The target is the bacterial small ribosomal subunit protein uS19.

Target sequence: MNGTGQKKPIKTWARRADIQPEFVGHTFAVHNGSQFIPVFITENMVGHKLGEFSPTKKFRIHGGKLAKTEEK

Starting antibody Fv, numbered sequentially along each chain: VH: QVKLVESGGGVVQPGRSLRLSCEASGFTSRGGGLHWVRQAPGKGLEWVAVIYLNANNTYYADSVKGRFTISRDNSKNTVFMQMDSLRAEDTAVYYCHRLEYKSGEHFYYWGQGTLVTVSS VL: DIQMTQSPSTLSASVGDRVTITCRASQFIADMLAWYQQKPGKAPKLLIYKASKLQSGVPSRFSGSGSETHFTLTISSLQPDDVATYYCQESYSGPQTFGQGTKVEIK

Predicted complex (target, then binder):
């Protein structure tokens, strides 16, 4: 168990940070310019930037069902 | 030399318990997840559970939630899956599976599997 | 939970044919999709990871494409050694959900 005593995502603005192997299994709340987007880190995300999974533009969120947010 | 070895499979009656083990050796990274994946005879692959080794959190498929529990020893080189209240539909080969990221690449590892048979 | 749907369930083709298998996710999974090959009595063998990256040692006739919710595995020229069952797997969420599989046979 981490030392925070909280189950909340770790807030960050560091969109350009490389996802490290030790991040796997944690959730980051990654700022997209207007809000924090929760990103659960999986193994295949290692080597990507955090911001790749917290977009600033509208896009699809569900396979056969579209749910989008756009913040300008 | 990276290796994953499952053990603990066997034949049991419905309602009984088994404990599976996955021994991991040769990994340079201690992070990531160790997953259990099963395959019933003649059926497809089904993800069962994971423990994330650095975050120490666990997740379970709905079909096993409340009956299966992942734990690990103090050395963190062995992961256990306690399987309680076993049912016929739990009959399967159980694989442990892990990904490792190193030198800019993802490496996928699977064990050979251990057979669990639940029958009267 | 993410649902992964493969099609077709079974595919029969001749040696040399181009074979395409599709996999659809019930929600966005970015490019976090892997393709596996499995032969009877063996553990699954990784072919493609991150939707389109070819695993080392896998023949170049295998390729993957797609993103978000729609993915394809292509075998450009089917060979006898390619007779197997193929699975897609998502790794976007904590669970790593598999498709139900596609059995490929030679006619």
């Amino acid at each position: 168990m981490n030392g925070t005593g909280q189950k909340k995502p770790i807030k960050t603005w560091a969109r350009r940070a490389d996802i490290q192997p030790e991040f796997v299994g944690h959730t980051f709340a990654v700022h997209n310019g207007s809000q924090f987007i929760p990103v659960f880190i999986t193994e295949n995300m290692v080597g990507h930037k955090l911001g790749e999974f917290s977009p600033t533009k509208k896009f699809r969120i569900h396979g056969g069902k579209l749910a989008k947010t756009e913040e300008k | 030399q990276v290796k994953l070895v499952e053990s603990g499979g066997g034949v049991v009656q419905p309602g009984r318990s088994l404990r599976l083990s996955c021994e991991a050796s040769g990994f340079t990274s201690r992070g990531g997840g160790l997953h259990w994946v099963r395959q019933a005879p003649g059926k497809g692959l089904e993800w069962v559970a994971v423990i994330y080794l650095n975050a120490n959190n666990t997740y379970y498929a709905d079909s096993v939630k409340g009956r299966f529990t992942i734990s690990r020893d103090n050395s963190k080189n062995t992961v256990f899956m306690q399987m309680d209240s076993l049912r016929a539909e739990d009959t399967a080969v159980y694989y442990c599976h892990r990904l490792e990221y190193k030198s800019g690449e993802h490496f996928y590892y699977w064990g050979q599997g251990t057979l669990v048979t639940v029958s009267s | 939970d993410i649902q992964m749907t493969q099609s077709p369930s079974t595919l029969s083709a001749s040696v040399g044919d181009r074979v395409t298998i599709t996999c659809r996710a019930s929600q966005f999974i970015a490019d976090m999709l892997a393709w596996y090959q499995q032969k009877p009595g063996k553990a699954p063998k990784l072919l493609i990871y991150k939707a389109s990256k070819l695993q080392s040692g896998v023949p170049s006739r295998f390729s993957g494409s797609g993103s978000e919710t729609h993915f394809t595995l292509t075998i450009s020229s089917l060979q006898p050694d390619d007779v197997a069952t193929y699975y897609c797997q998502e790794s976007y969420s904590g669970p790593q959900t598999f498709g139900q599989g596609t059995k490929v046979e030679i006619k």

All structures and effects described here are predictions, and none rests on a binding measurement.

## Heavy-chain Tyr52

Q: What does heavy-chain Y52F do in CDR-H2?

A: Predicted binding is essentially unchanged, so the starting design remains the incumbent. The pose shifts, but Phe lies against target Val24, Gly25 and Phe40 just as Tyr does. The ring, which both share, seems to matter more than the hydroxyl.

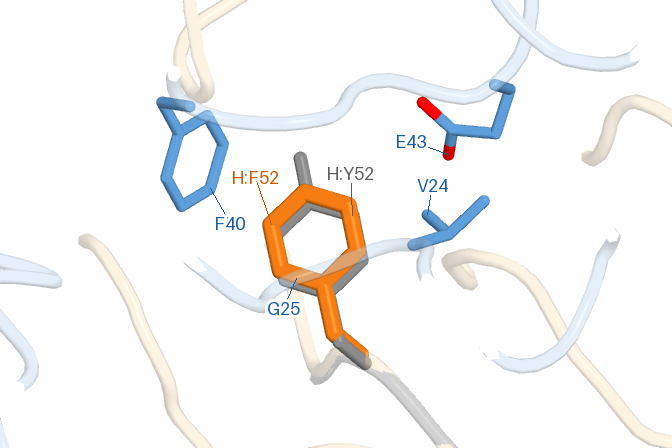
Heavy-chain Y52F, with the old side chain gray, the new one orange, and target Val24, Gly25, Phe40 and Glu43 blue. Each close-up shows one of several predicted models, with close polar atoms joined by dashes; the text goes by what most predictions agree on, which may be fewer bonds.

## Heavy-chain Asn56

Q: How does heavy-chain N56Y, also in CDR-H2, compare?

A: It is predicted to be neutral and is not kept. Asn only grazes target Met1, while Tyr rests against Gly3. Contact with this possibly flexible end of the target appears to add little.

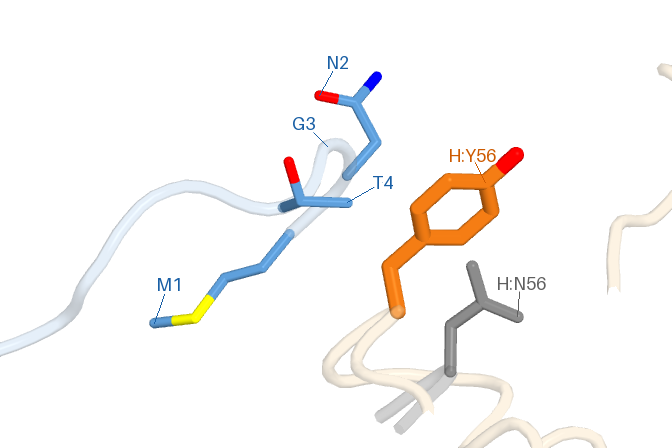
Heavy-chain N56Y near target Met1, Asn2, Gly3 and Thr4.

## Light-chain Phe28

Q: What follows from light-chain F28W in CDR-L1?

A: Computed binding stays about level, and the incumbent stands. The larger ring keeps the contact with target Phe59 and also reaches Pro55. Elsewhere, heavy-chain His106 loses its hydrogen bond to the backbone of target Glu43, which may offset the added packing.

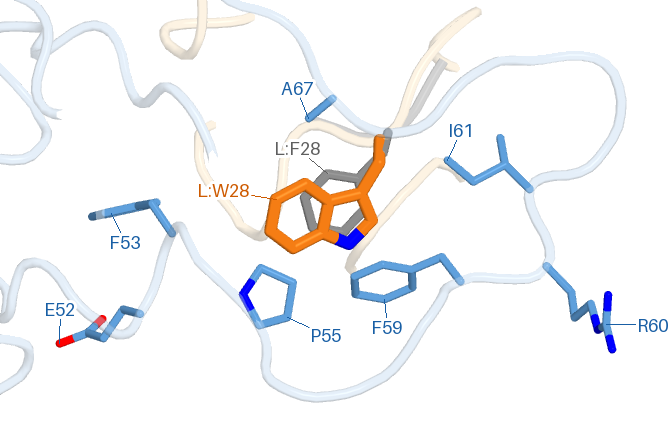
Light-chain F28W with target Phe53, Pro55 and Phe59.

## Heavy-chain Leu99 and light-chain Met32

Q: What happens when heavy-chain L99P in CDR-H3 is paired with light-chain M32I in CDR-L1?

A: The pair leaves predicted binding about the same, and neither edit is kept. Leu99 touches target Glu43 and Asn44, whereas Pro reaches only Glu43. Ile32 retains the contacts of Met with target Asn44, Met45 and Phe53 and adds His48. Heavy-chain Tyr108 gains packing against Asn44, but heavy-chain His106 loses its bond to the Glu43 backbone. The two edits' effects cannot be separated.

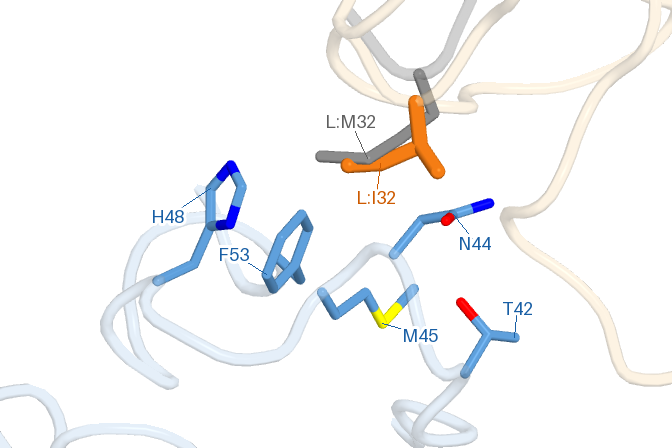
Light-chain M32I among target Asn44, Met45, His48 and Phe53.

## Heavy-chain Tyr101

Q: How does heavy-chain Y101N in CDR-H3 fare?

A: This mutant is predicted to be neutral and does not replace the incumbent. Tyr covers target Val46 and Gly47, the smaller Asn only Val46, and heavy-chain His106 loses its hydrogen bond to the Val46 backbone. New contacts from light-chain Phe28 and Tyr92 to target Phe53 may compensate.

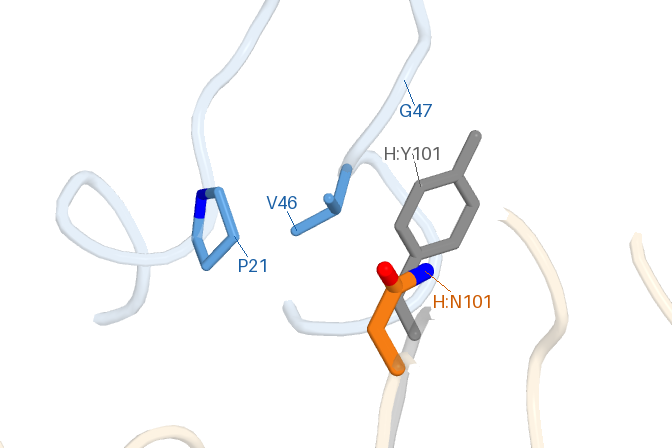
Heavy-chain Y101N beside target Val46 and Gly47.

## Heavy-chain Asn54

Q: What is the effect of heavy-chain N54F in CDR-H2?

A: Predicted binding is improved, and the mutant becomes the incumbent. Asn touches target Glu22 and hydrogen-bonds to its backbone. Phe gives up that bond and lies against both Pro21 and Glu22. A nonpolar side chain plausibly suits this helical patch, where it can cover the carbon atoms of the target's side chains.

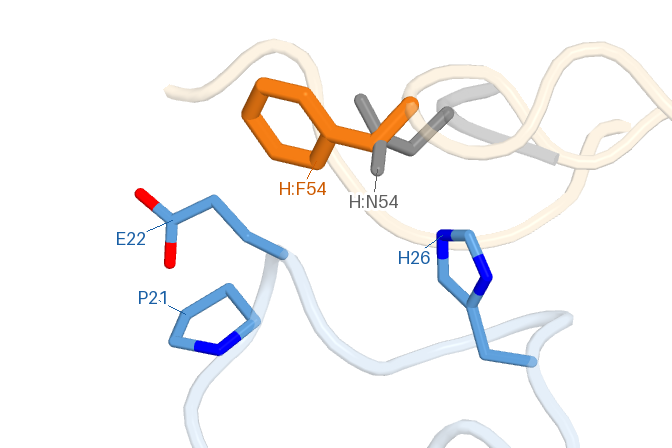
Heavy-chain N54F with target Pro21, Glu22 and His26.

## Light-chain Ala30 and Gly94

Q: What do light-chain A30H in CDR-L1 and G94P in CDR-L3 do together?

A: Computed binding goes up, and both edits join N54F in the incumbent. Ala30 has no lasting contact, whereas His hydrogen-bonds to target Glu52 and packs against Glu52 and Phe53. Gly94 only brushes target Phe40 and Thr42, while Pro sits against Phe40 and may stiffen its own loop.

Light-chain Phe28 also gains contact with target Pro55. Two backbone hydrogen bonds are lost, from heavy-chain Ala55 to target Lys7 and from light-chain Tyr92 to target Thr42. Neither edit is tested alone, so the credit belongs to the pair.

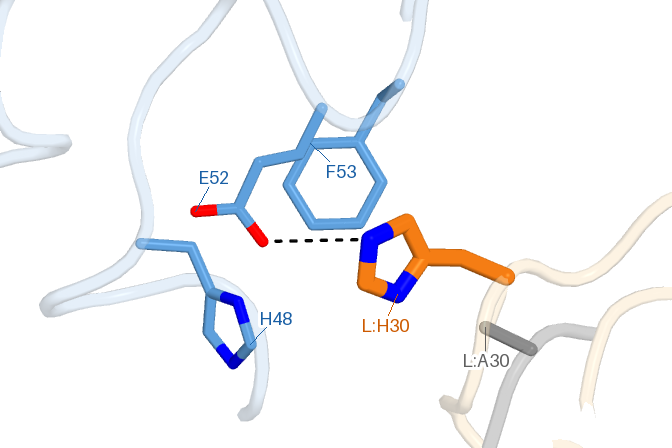
Light-chain A30H facing target His48, Glu52 and Phe53.

## Heavy-chain Leu53

Q: What comes of heavy-chain L53F in CDR-H2?

A: The edit is expected to enhance affinity and is carried forward. Neither Leu nor Phe makes steady contact with the target, so direct contacts do not explain the gain. Heavy-chain His35 and Tyr52 now pack against target Glu43, and heavy-chain Ala55 recovers its backbone bond to target Lys7. Phe may act indirectly by settling its neighbors.

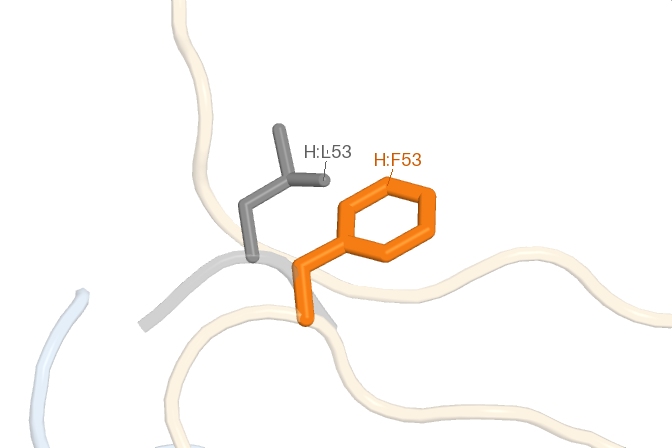
Heavy-chain L53F, with no target residue near enough to draw.

## Light-chain Phe28 in a new background

Q: How does light-chain F28W behave in the present incumbent?

A: Predicted binding is again about unchanged, and Phe stays. By now Phe touches target Phe53, Pro55 and Phe59. Trp keeps these and adds Leu66, but the extra reach brings no evident benefit.

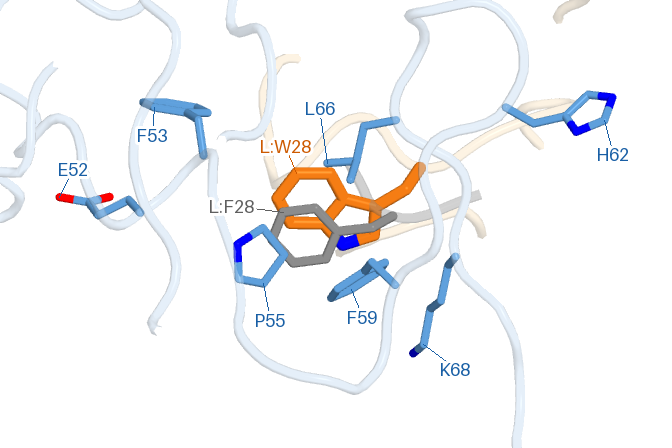
Light-chain F28W among target Phe53, Pro55, Phe59 and Leu66.

## Heavy-chain Gly33

Q: What does heavy-chain G33Y do in CDR-H1?

A: It is predicted to be deleterious, so Gly is retained. The Gly backbone hydrogen-bonds to target Glu43, whereas Tyr merely packs against that residue. Heavy-chain Tyr52 loses contact with Glu43 and light-chain Phe28 with target Pro55, although light-chain Ser91 gains packing against target Asn44. The ring probably keeps Glu43 from approaching the backbone.

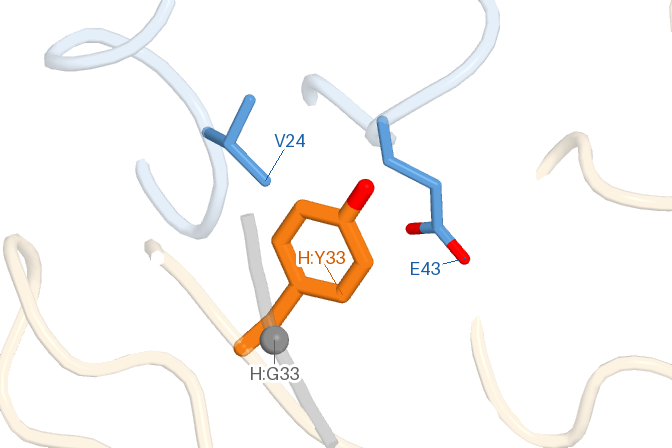
Heavy-chain G33Y near target Val24 and Glu43, with the old binder laid onto the new pose.

## Heavy-chain Ala55

Q: How does heavy-chain A55E in CDR-H2 turn out?

A: Computed binding goes down, and the incumbent holds. Ala fits against target Gly25 and His26 while its backbone bonds to Lys7. Glu keeps only the His26 contact, and heavy-chain Asn57 also loses its packing against Lys7. Despite the lysine nearby, this spot seems too snug for a longer, charged side chain.

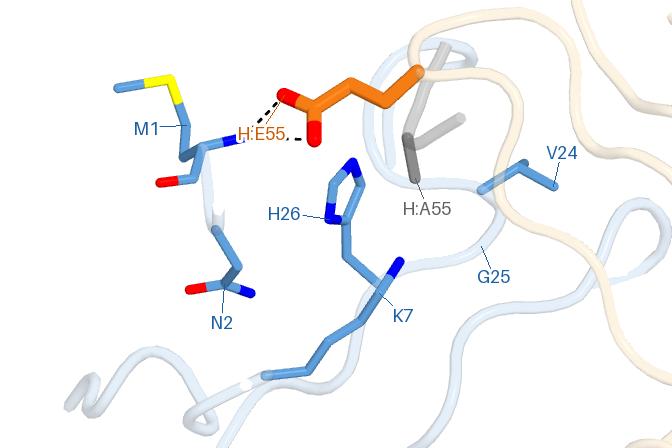
Heavy-chain A55E with target Lys7, Gly25 and His26.

## Light-chain Pro94

Q: What follows from light-chain P94K in CDR-L3?

A: Predicted binding is sharply reduced, and Pro stays. The antibody adopts a different pose, in which Lys touches target Pro21 and the contact Pro made with Phe40 is gone. A long, charged side chain may be hard to accommodate in the original arrangement.

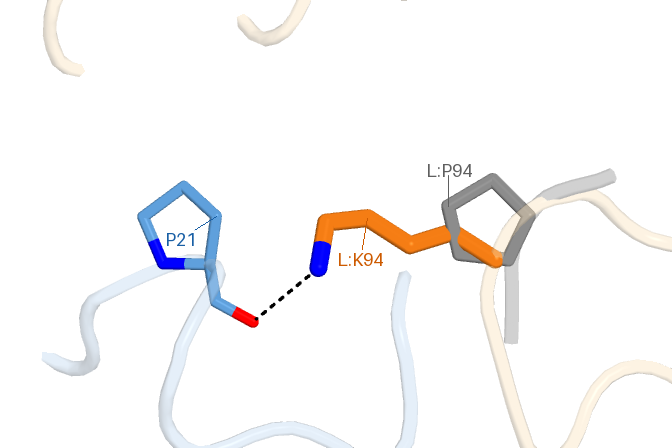
Light-chain P94K near target Pro21, with the old binder laid onto the new pose.

## Light-chain Phe28 and Met32

Q: What is the result of combining light-chain F28W and M32L in CDR-L1?

A: The combination is predicted to be neutral and is set aside. Trp28 keeps target Phe53 and Phe59 but trades Pro55 for Leu66. Leu32 keeps target Asn44, Met45 and Phe53 but loses His48, as does the hydrogen bond from light-chain Lys50. Both positions appear to tolerate similar hydrophobic residues.

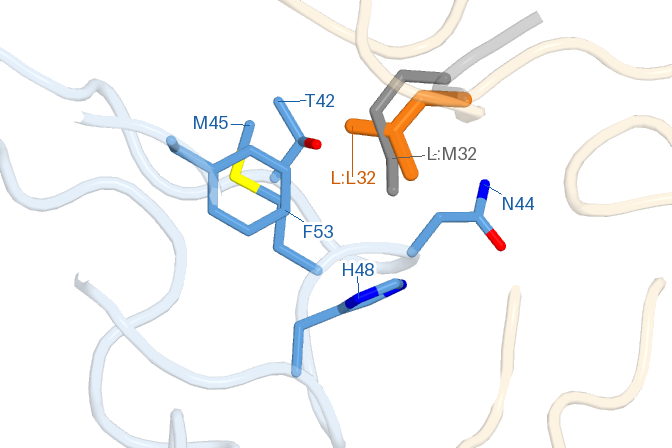
Light-chain M32L among target Asn44, Met45, His48 and Phe53.

## Light-chain Ser91 and Pro94

Q: How do light-chain S91V and P94D fare together in CDR-L3?

A: They are expected to reduce affinity greatly, and neither is kept. Val91 preserves the backbone bond to target Thr42 but, lacking a hydroxyl, replaces the hydrogen bond to Asn44 with packing. Asp94 still touches target Phe40, placing a charge against a nonpolar ring. Light-chain Phe28 loses target Pro55, and new contacts from heavy-chain Tyr101 and light-chain Tyr92 do not rescue the mutant. Either edit, or both, could be responsible.

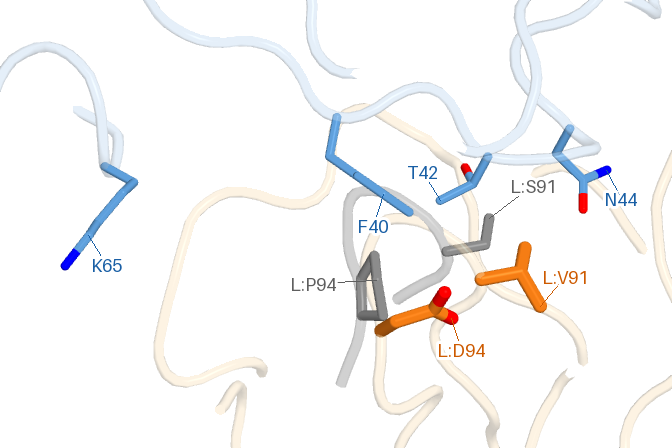
Light-chain S91V and P94D with target Phe40, Thr42 and Asn44.

## Methionine at light-chain 94

Q: What does light-chain P94M do?

A: Computed binding falls steeply, and the incumbent remains. Pro rests on target Phe40, but the mutant cannot be placed reliably, so its contacts are unknown. Since uncharged Met also fares badly, charge alone is unlikely to explain this position. Compactness or loop shape may be what counts.

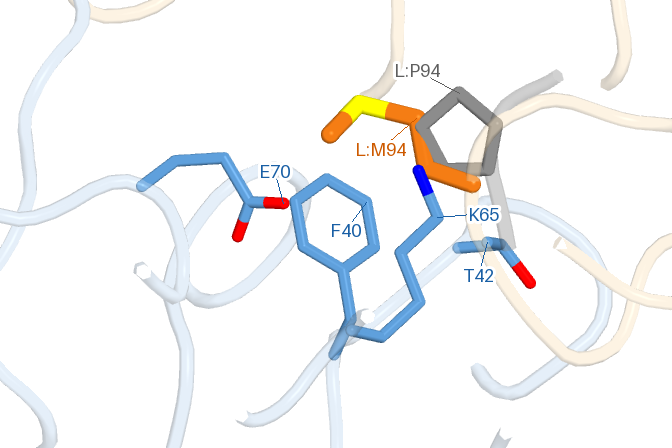
Light-chain P94M laid onto the incumbent's pose, near target Phe40 and Thr42.

## Heavy-chain Phe54

Q: What is the effect of heavy-chain F54I in CDR-H2?

A: Predicted binding is about the same, so Phe is retained. Ile keeps the contact with target Glu22 and loses Pro21. This suggests that the earlier gain over Asn owes more to nonpolar character than to an aromatic ring or the Pro21 contact.

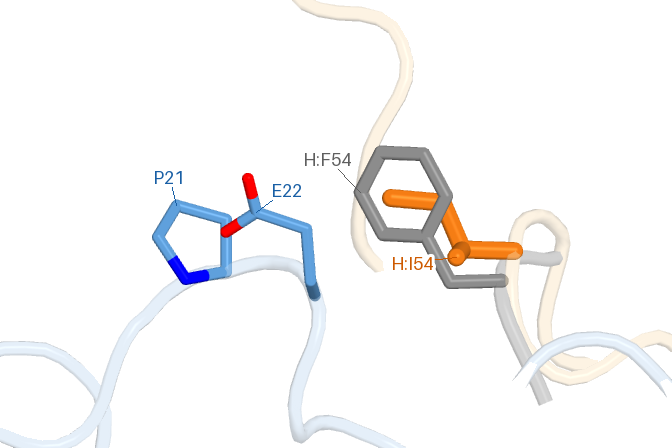
Heavy-chain F54I beside target Pro21 and Glu22.

## What the target wants from a binder

The best design carries heavy-chain L53F and N54F with light-chain A30H and G94P. Its predicted binding is greatly improved over the start, and its interface is modelled with confidence.

Final sequence: VH: QVKLVESGGGVVQPGRSLRLSCEASGFTSRGGGLHWVRQAPGKGLEWVAVIYFFANNTYYADSVKGRFTISRDNSKNTVFMQMDSLRAEDTAVYYCHRLEYKSGEHFYYWGQGTLVTVSS VL: DIQMTQSPSTLSASVGDRVTITCRASQFIHDMLAWYQQKPGKAPKLLIYKASKLQSGVPSRFSGSGSETHFTLTISSLQPDDVATYYCQESYSPPQTFGQGTKVEIK

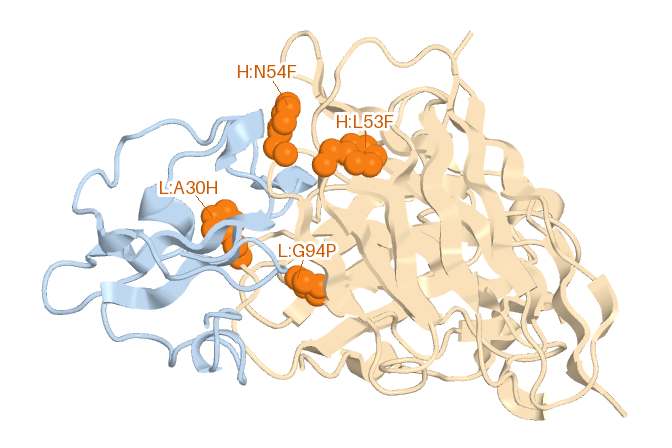
The final complex, with the target pale blue, the binder pale orange and the side chains that differ from the start as orange spheres.

The predictions favor hydrogen-bonding partners around target Thr42, Glu43 and Asn44, supplied by heavy-chain Gly33, His35, His106 and Tyr108 and light-chain Ser91. Around this center, they favor an aromatic ring at heavy-chain 52 against target Val24, Gly25 and Phe40, a nonpolar side chain at heavy-chain 54 by target Glu22, and small Ala at heavy-chain 55. Phe at heavy-chain 53 appears to help indirectly.

On the light chain, hydrophobic residues at 28 and 32 cover target Met45, Phe53 and Phe59, with no predicted gain from the alternatives tried. His30 against target Glu52 and Pro94 against target Phe40 are favored as a pair.

The predictions argue against bulk at heavy-chain 33, Glu at heavy-chain 55 and, most strongly, Lys or Met at light-chain 94 or the combination of light-chain Val91 and Asp94.